Side-chain changes in a minibinder against a Crocosphaera DUF2489 protein

The surface that the binder covers on its target, a DUF2489 domain-containing protein from Crocosphaera, has two main parts. One is a helix bearing acidic and aromatic side chains, and the other is a region of loops and helical segments around a tryptophan. The binder is a helical minibinder of 69 residues. All structures and binding effects described here come from computation, not from measurement.

Target sequence: MQNYNTPKQLNQIKSEIIETAKKMIENKIDLIEGCRRIDDLKYELDFRDQSLDTDDDFDDAFLTFKGVTSETDDIPIGEAMRNTWHPDSLARLDVKKEEYLAKVKNRILDDCRQIIDILL

Starting binder sequence: DDFYERIKRELEKLAPLLPELIKLFVEVLIRQARTTDSIEVSDEYGALTQKMERVFKRYEAVVEALLEQ

Here is the predicted structure of the unmutated complex.
């Protein structure tokens, strides 16, 4: 089985996942932004890692981030993107965002802690 | 593996084309979102723009991975 990527590159992706999860726990990054970032990094990790020793538990630990990303893909995050929305839309979507996060925030943060433990 | 190498070659052919097209498409979507009178249409362009930028970021990551081997 051929591995086209060095262990250093895989470790860098894992470190970015850990750093993002820590920022989410520390309230230093928007939670939806963090979920999107972790989902993107997991995708990149899966693409680069050809090991098929299945670790369904590993993949399952990322399902919340994927689900949040999918459920919120119509919510603008970040100043540049938000500046392209009508103010009335931003007001409505900010309410939608807060209502959704109230339901899932503890799950997101628990999964952040779990991922850090798995990757360390 | 022949399959992986075929995908890599096709991505290398597309590498210079797709980023430019996606960038132009995103710029069009942003302009449409800002100029339409319909809030619902503006929201749809905005959401599509954000989704396209995420797809573009993943595309760049794949291209970078293939070029770094």
């Amino acid at each position: 089985m051929q591995n086209y990527n060095t262990p250093k590159q895989l470790n860098q992706i894992k470190s970015e996942i850990i750093e993002t999860a820590k920022k989410m726990i520390e309230n230093k990054i928007d939670l939806i932004e963090g979920c999107r970032r972790i989902d993107d990094l997991k995708y990149e990790l899966d693409f680069r890692d050809q090991s098929l020793d299945t670790d369904d538990d590993f993949d399952d630990a990322f399902l919340t981030f994927k689900g949040v990303t999918s459920e919120t893909d119509d919510i603008p995050i970040g100043e540049a993107m938000r500046n392209t929305w009508h103010p009335d839309s931003l007001a409505r979507l900010d309410v939608k965002k807060e209502e959704y996060l109230a339901k899932v925030k503890n799950r997101i943060l628990d999964d952040c802690r779990q991922i850090i433990d798995i990757l360390l | 593996d022949d399959f992986y190498e075929r995908i890599k070659r096709e991505l290398e052919k597309l590498a210079p084309l797709l980023p430019e097209l996606i960038k132009l498409f995103v710029e069009v979507l942003i302009r449409q979102a800002r100029t339409t009178d319909s809030i619902e249409v503006s929201d749809e362009y905005g959401a599509l723009t954000q989704k396209m930028e995420r797809v573009f970021k993943r595309y760049e990551a794949v291209v970078e991975a293939l070029l770094e081997q």

Each variant is made from, and compared with, the current lead, meaning the best design so far. Changes always refer to binder residues.

Variant 1. R58I/E68N alters the second helix of the starting design, which has no reliable placement on the target and so no contacts to assign. When the pair is introduced, the predicted complex is weaker. The variant cannot be placed reliably either, so contacts offer no explanation.

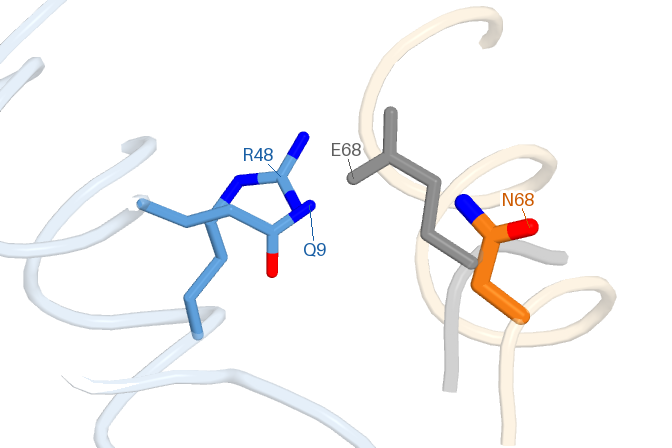
E68N with target Q9 and R48; in the close-ups the old side chain is gray, the new one orange and target residues blue. Only one of the repeated predictions is pictured each time, with dashes for its possible hydrogen bonds; the discussion ignores those that don't recur across predictions.

Variant 2. Y4L replaces an aromatic residue of the first helix, again with no known partners. In a word, the predicted effect is neutral. The binding mode remains uncertain, and the starting design stays the current lead.

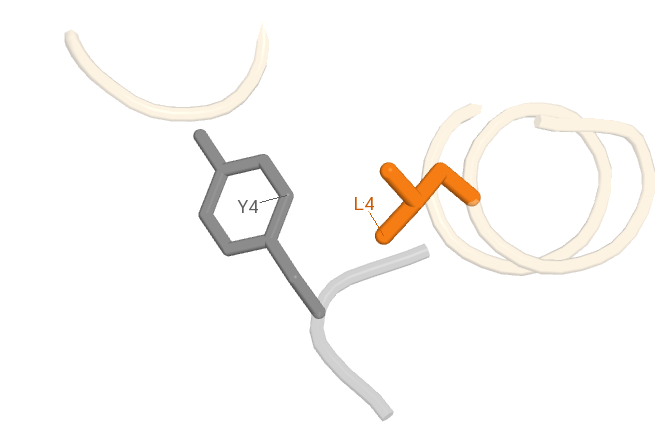
Y4L, with the old binder laid onto the new pose and no target residue close enough to draw.

Variant 3. G46N/V62L enlarges two residues of the second helix, neither with defined contacts. Swapping in the pair leaves a far stronger predicted binder, which becomes the current lead. The design now adopts a definite position. Binder N46 hydrogen-bonds to target T84, including its backbone, and rests against T84 and W85, while binder L62 lies on target Y43 and F47. A polar anchor and a hydrophobic one, well apart along the helix, plausibly fix its orientation, although the share of each is unknown.

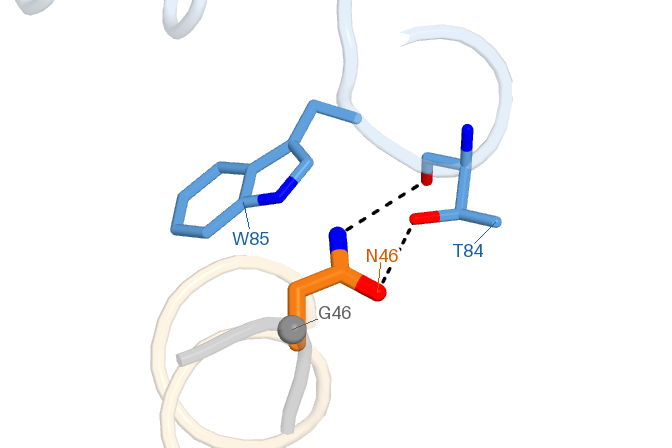
G46N with target T84 and W85.

Variant 4. R58I/L62D replaces an arginine that forms salt bridges with target D39 and D40 and leans on Y43, along with the leucine on target Y43 and F47. Following these changes, the target is expected to be bound far less well than by the current lead. The binder shifts: its I58 touches target D40 and Y43 without pairing charges, and its D62 keeps only target F47. Lost salt bridges and a carboxylate against an aromatic ring are both likely costs.

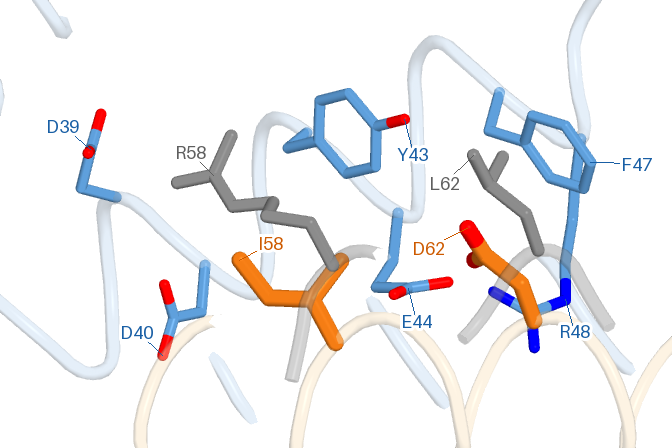
R58I/L62D with target D39, D40, Y43, E44, F47 and R48.

Variant 5. R6Y/D43H/R58Y exchanges three charged residues for rings. Binder R6 reaches target Q50, D53 and the backbone of D46 and F47; binder D43 meets target W85, S89 and R92; binder R58 pairs with target D39 and D40. With these changes, the modelled binder holds the target far less avidly. It has no dependable position, perhaps because salt bridges disappear from both parts of the site at once.

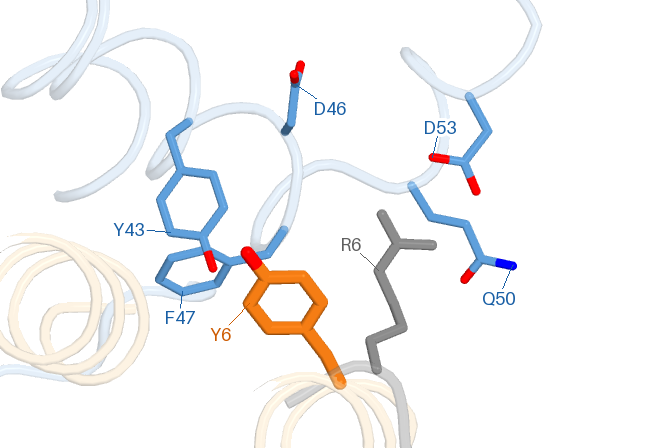
R6Y, laid onto the earlier design's pose, with target Y43, D46, F47, Q50 and D53.

Variant 6. F3W/Q50N alters binder F3, which lies against target F47 and R48, and binder Q50, which touches target P76, M81 and W85 and hydrogen-bonds to W85 and the D73 backbone. Introducing the pair decreases predicted affinity. Binder W3 instead meets target Q50 and the F47 backbone, while binder N50 only grazes its surroundings. The shorter amide probably lacks reach, though the tryptophan may also contribute.

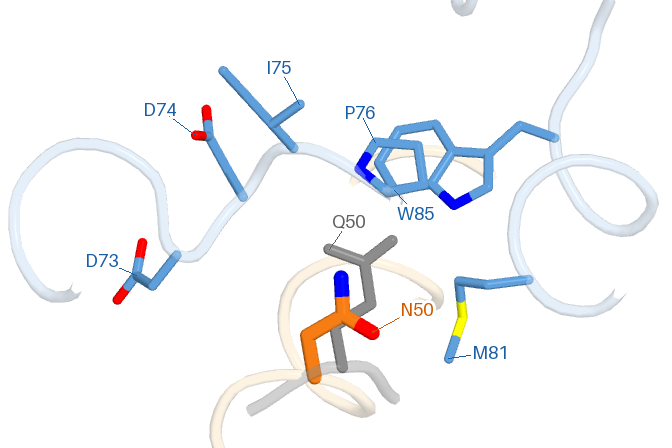
Q50N with target D73, D74, I75, P76, M81 and W85.

Variant 7. R6P/T49S/E68L replaces the arginine that bonds to the target backbone and D53, a threonine with no persistent partner, and a glutamate resting on target Y4. When these changes are introduced, the computed complex is weaker. Binder P6 retains only target Q50, and binder S49 and L68 make no lasting contact. Proline cannot supply the arginine's hydrogen bonds and may also distort the first helix.

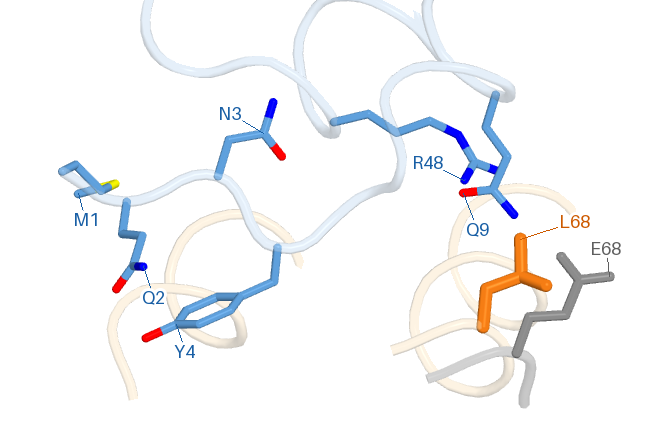
E68L with target M1, Q2, N3, Y4, Q9 and R48.

Variant 8. E10R/Q50A/R54Q involves both helices. Binder E10 hydrogen-bonds to target Y43, binder Q50 sits among target P76, M81 and W85, and binder R54 bonds to the target D73 backbone while lying near the like-charged target R36. In brief, the prediction is much worse. No trustworthy arrangement emerges, and any relief of charge repulsion is presumably outweighed by lost packing and hydrogen bonds.

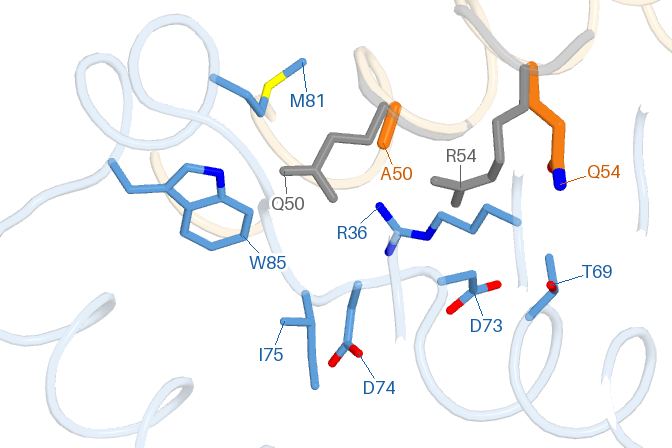
Q50A/R54Q, laid onto the earlier design's pose, with target residues including R36, D73, M81 and W85.

Variant 9. N46Q/K57P/A65K changes the asparagine on target T84 and W85, a lysine paired with target D40, and an alanine against target F47. Swapping in all three leaves a far weaker predicted binder. Its placement becomes uncertain. Proline within the second helix is a reasonable suspect, but its effect cannot be separated from the others.

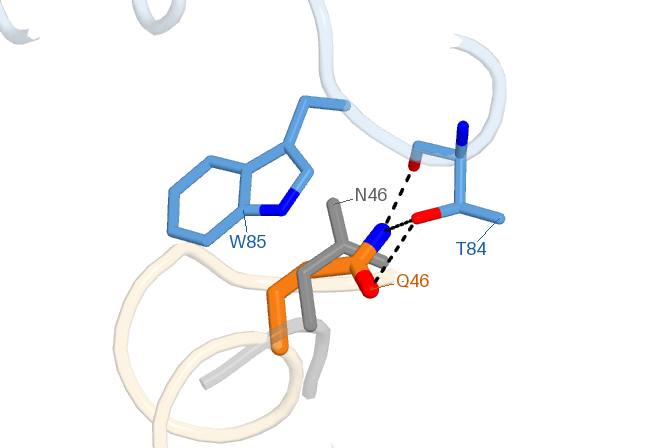
N46Q with target T84 and W85.

Variant 10. K57N alone replaces the lysine that forms a salt bridge with target D40. Following this change, the target is predicted to be bound less well than by the current lead. Binder N57 finds no stable partner, and binder F3, N46 and L62 each lose some packing. The long, positive side chain seems to help seat the binder against the target's acidic helix.

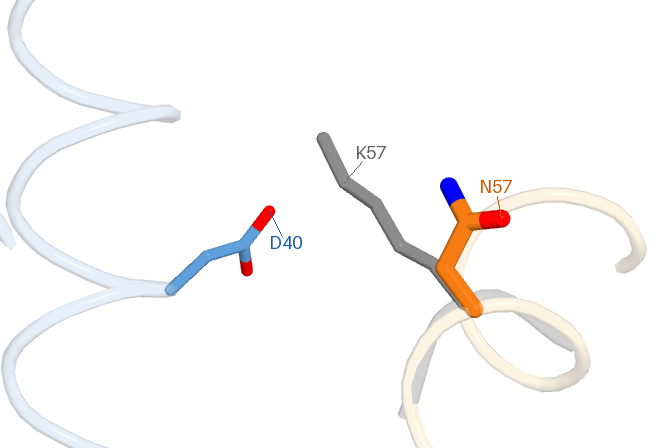
K57N with target D40.

Variant 11. N46E puts an acid in place of the amide that hydrogen-bonds to target T84 and touches W85. With it, the binder is expected to bind far less avidly. The complex no longer has a well-defined geometry. Glutamate is longer, charged and unable to donate a side-chain hydrogen bond, any of which could spoil the fit at target T84.

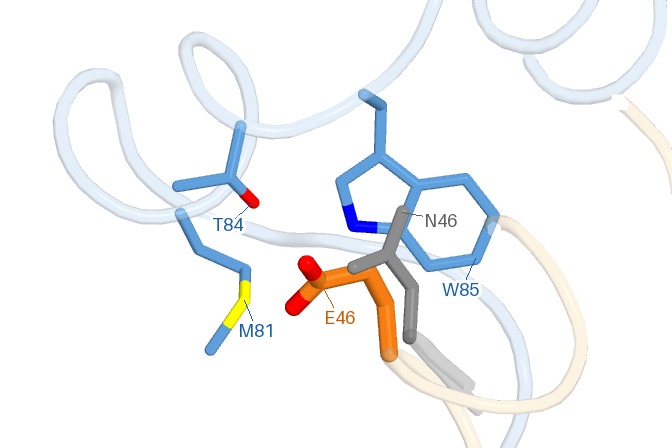
N46E with target M81, T84 and W85.

Variant 12. N46W replaces the same asparagine, on target T84 and W85, with a large aromatic residue. Introducing it sharply decreases computed affinity. Again the binder cannot be positioned with confidence. Together with the glutamate and glutamine variants, this suggests that the site suits a short, neutral amide.

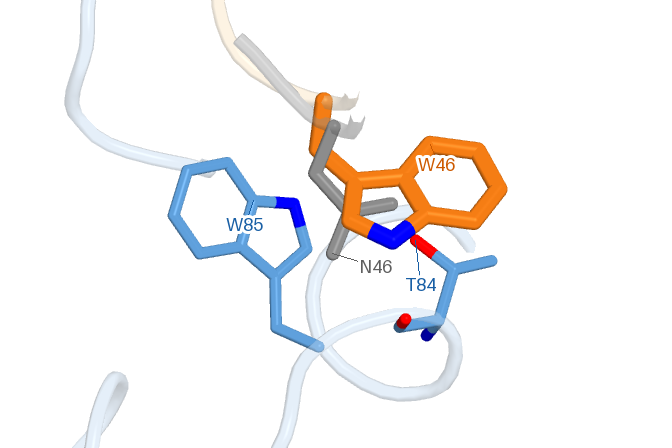
N46W with target T84 and W85.

Variant 13. R6A/T49I/E68V alters the arginine that engages target D46, F47, Q50 and D53, the unpartnered threonine, and the glutamate on target Y4. When the three are introduced, the modelled complex is weaker. Binder A6 only brushes target F47 and Q50, binder I49 scarcely reaches target M81, and binder V68 has no consistent contact. As in variant 7, lost contacts at binder positions 6 and 68 are a likely cause, but neither is isolated.

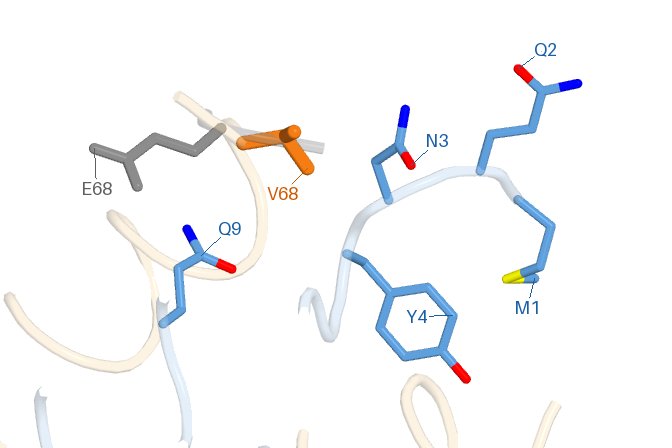
E68V with target M1, Q2, N3, Y4 and Q9.

Variant 14. F3K exchanges the ring lying against target F47 and R48 for a flexible, positive side chain. In a word, the prediction is worse. Binder K3 touches target Q50 instead, and binder R6 loses its hydrogen bond to the target F47 backbone. New packing by binder E10 and A61 apparently does not compensate. Lysine is probably a poor substitute for a ring beside target F47 and the positive R48.

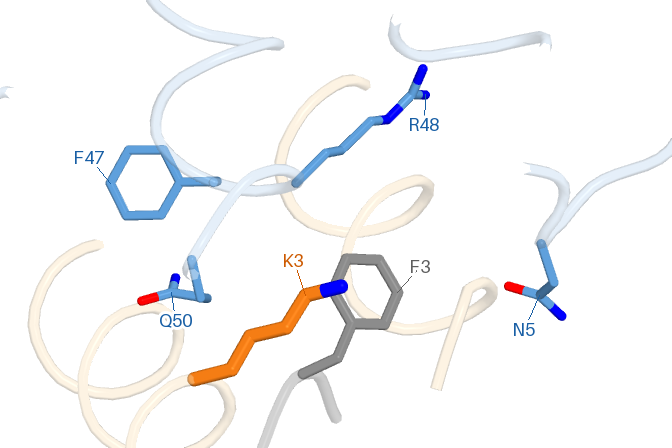
F3K with target N5, F47, R48 and Q50.

Variant 15. L11I/Q50M/A65I changes a leucine with no regular target contact, the glutamine bonded to target D73 and W85, and the alanine on target F47. Swapping in these residues leaves a stronger predicted binder, and all three are carried forward in the current lead. Binder M50 gives up the hydrogen bonds but nestles among target D74, I75, P76, M81 and W85. Binder I65 covers target F47 and R48, which binder F3 leaves for target Q50, and binder I11 remains unengaged. Better nonpolar packing at positions 50 and 65 is the likely benefit, though no single change can be credited.

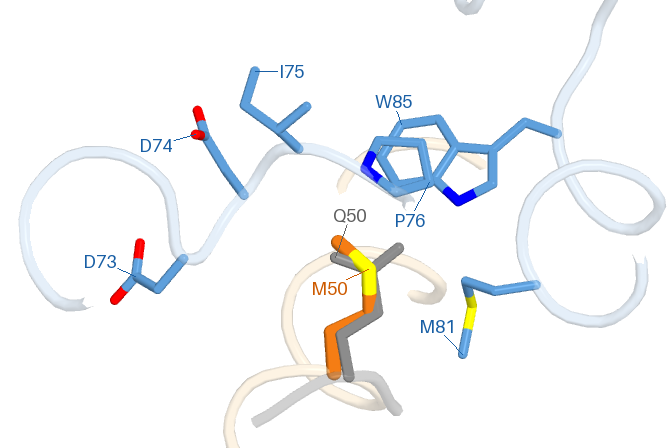
Q50M with target D73, D74, I75, P76, M81 and W85.

Variant 16. A61L enlarges a second-helix alanine that has no sustained contact with the target. Following this change, the target is predicted to be bound better, and the variant becomes the current lead. Binder L61 reaches target Y43 and E44. In addition, binder E64 gains a salt bridge with target R48, and binder R54 a hydrogen bond to the target D73 backbone. Leucine appears to fill space that alanine leaves open.

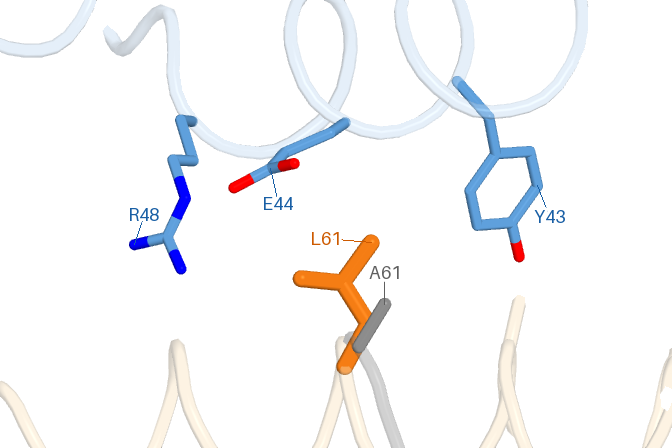
A61L with target Y43, E44 and R48.

Variant 17. V63K places a charge at another second-helix position without a lasting target partner. With it, the binder is expected to bind about as before, and the change is not kept. Binder K63 likewise has no partner, which suggests that this position faces away from the interface.

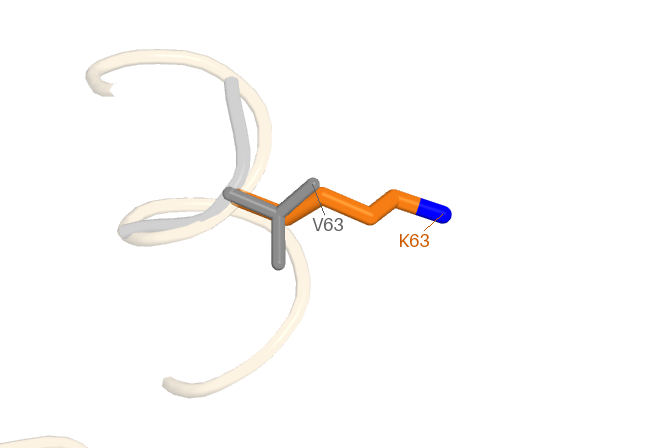
V63K, with no target residue close enough to draw.

Variant 18. R58K/I65R replaces the arginine on target D39, D40 and Y43 and the isoleucine on target F47 and R48. Introducing the pair greatly decreases predicted affinity. Binder K58 keeps target Y43 but forms neither salt bridge. Binder R65 retains the packing and bonds to the target F47 backbone, yet brings its charge close to target R48. Binder E68 and Q69 also lose their contacts with target Y4 and Q50, respectively. Lost charge pairing and added repulsion probably both matter.

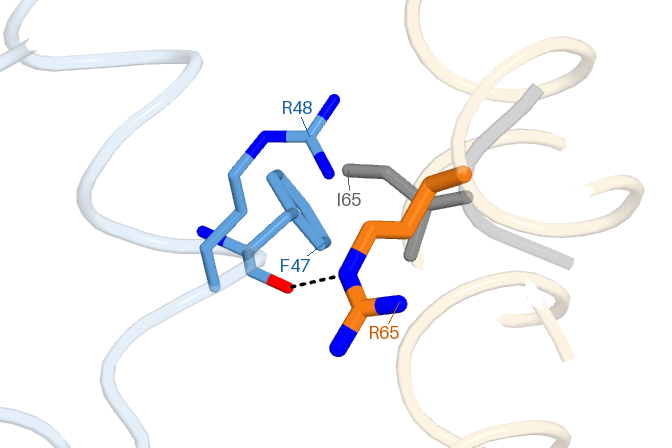
I65R with target F47 and R48.

The best design overall is variant 16, which carries L11I/G46N/Q50M/A61L/V62L/A65I. It is predicted to bind far better than the starting design, with a confidently modelled interface.

Final binder sequence: DDFYERIKREIEKLAPLLPELIKLFVEVLIRQARTTDSIEVSDEYNALTMKMERVFKRYELLVEILLEQ

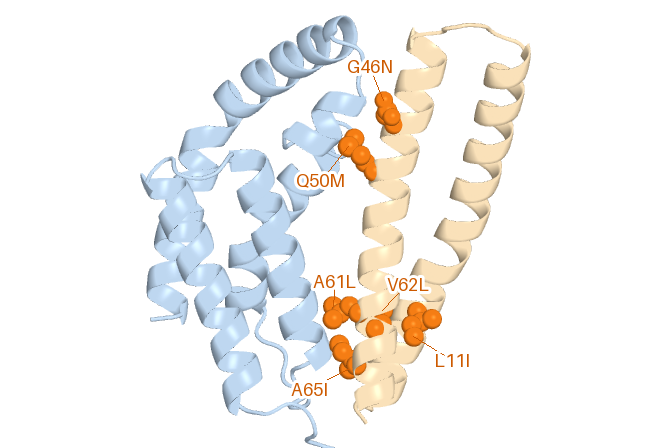
The whole final complex, with the target pale blue, the binder pale orange and side chains that differ from the start as orange spheres.

The predictions favor a binder whose second helix spans both parts of the target surface. Around target W85, they favor asparagine at binder position 46 to hydrogen-bond with target T84, and a long side chain such as methionine at position 50 to reach target P76 and M81. Binder D43 adds a salt bridge to target R92. Over target Y43 and F47, they favor aliphatic residues at binder positions 61, 62 and 65, next to binder K57 and R58, which pair with the acidic patch of target D39 and D40. Single changes support binder F3, N46, K57 and L61, whereas the case for binder R6, D43, M50, R58, L62, I65 and E68 rests on contacts and combined changes.

The predictions disfavor acidic or bulky residues at binder position 46, lysine at position 3, and loss of the salt bridge at position 57. Less directly, they argue against replacing binder R6 or R58, shortening residue 50, placing charges at 62 or 65, and putting proline in either helix.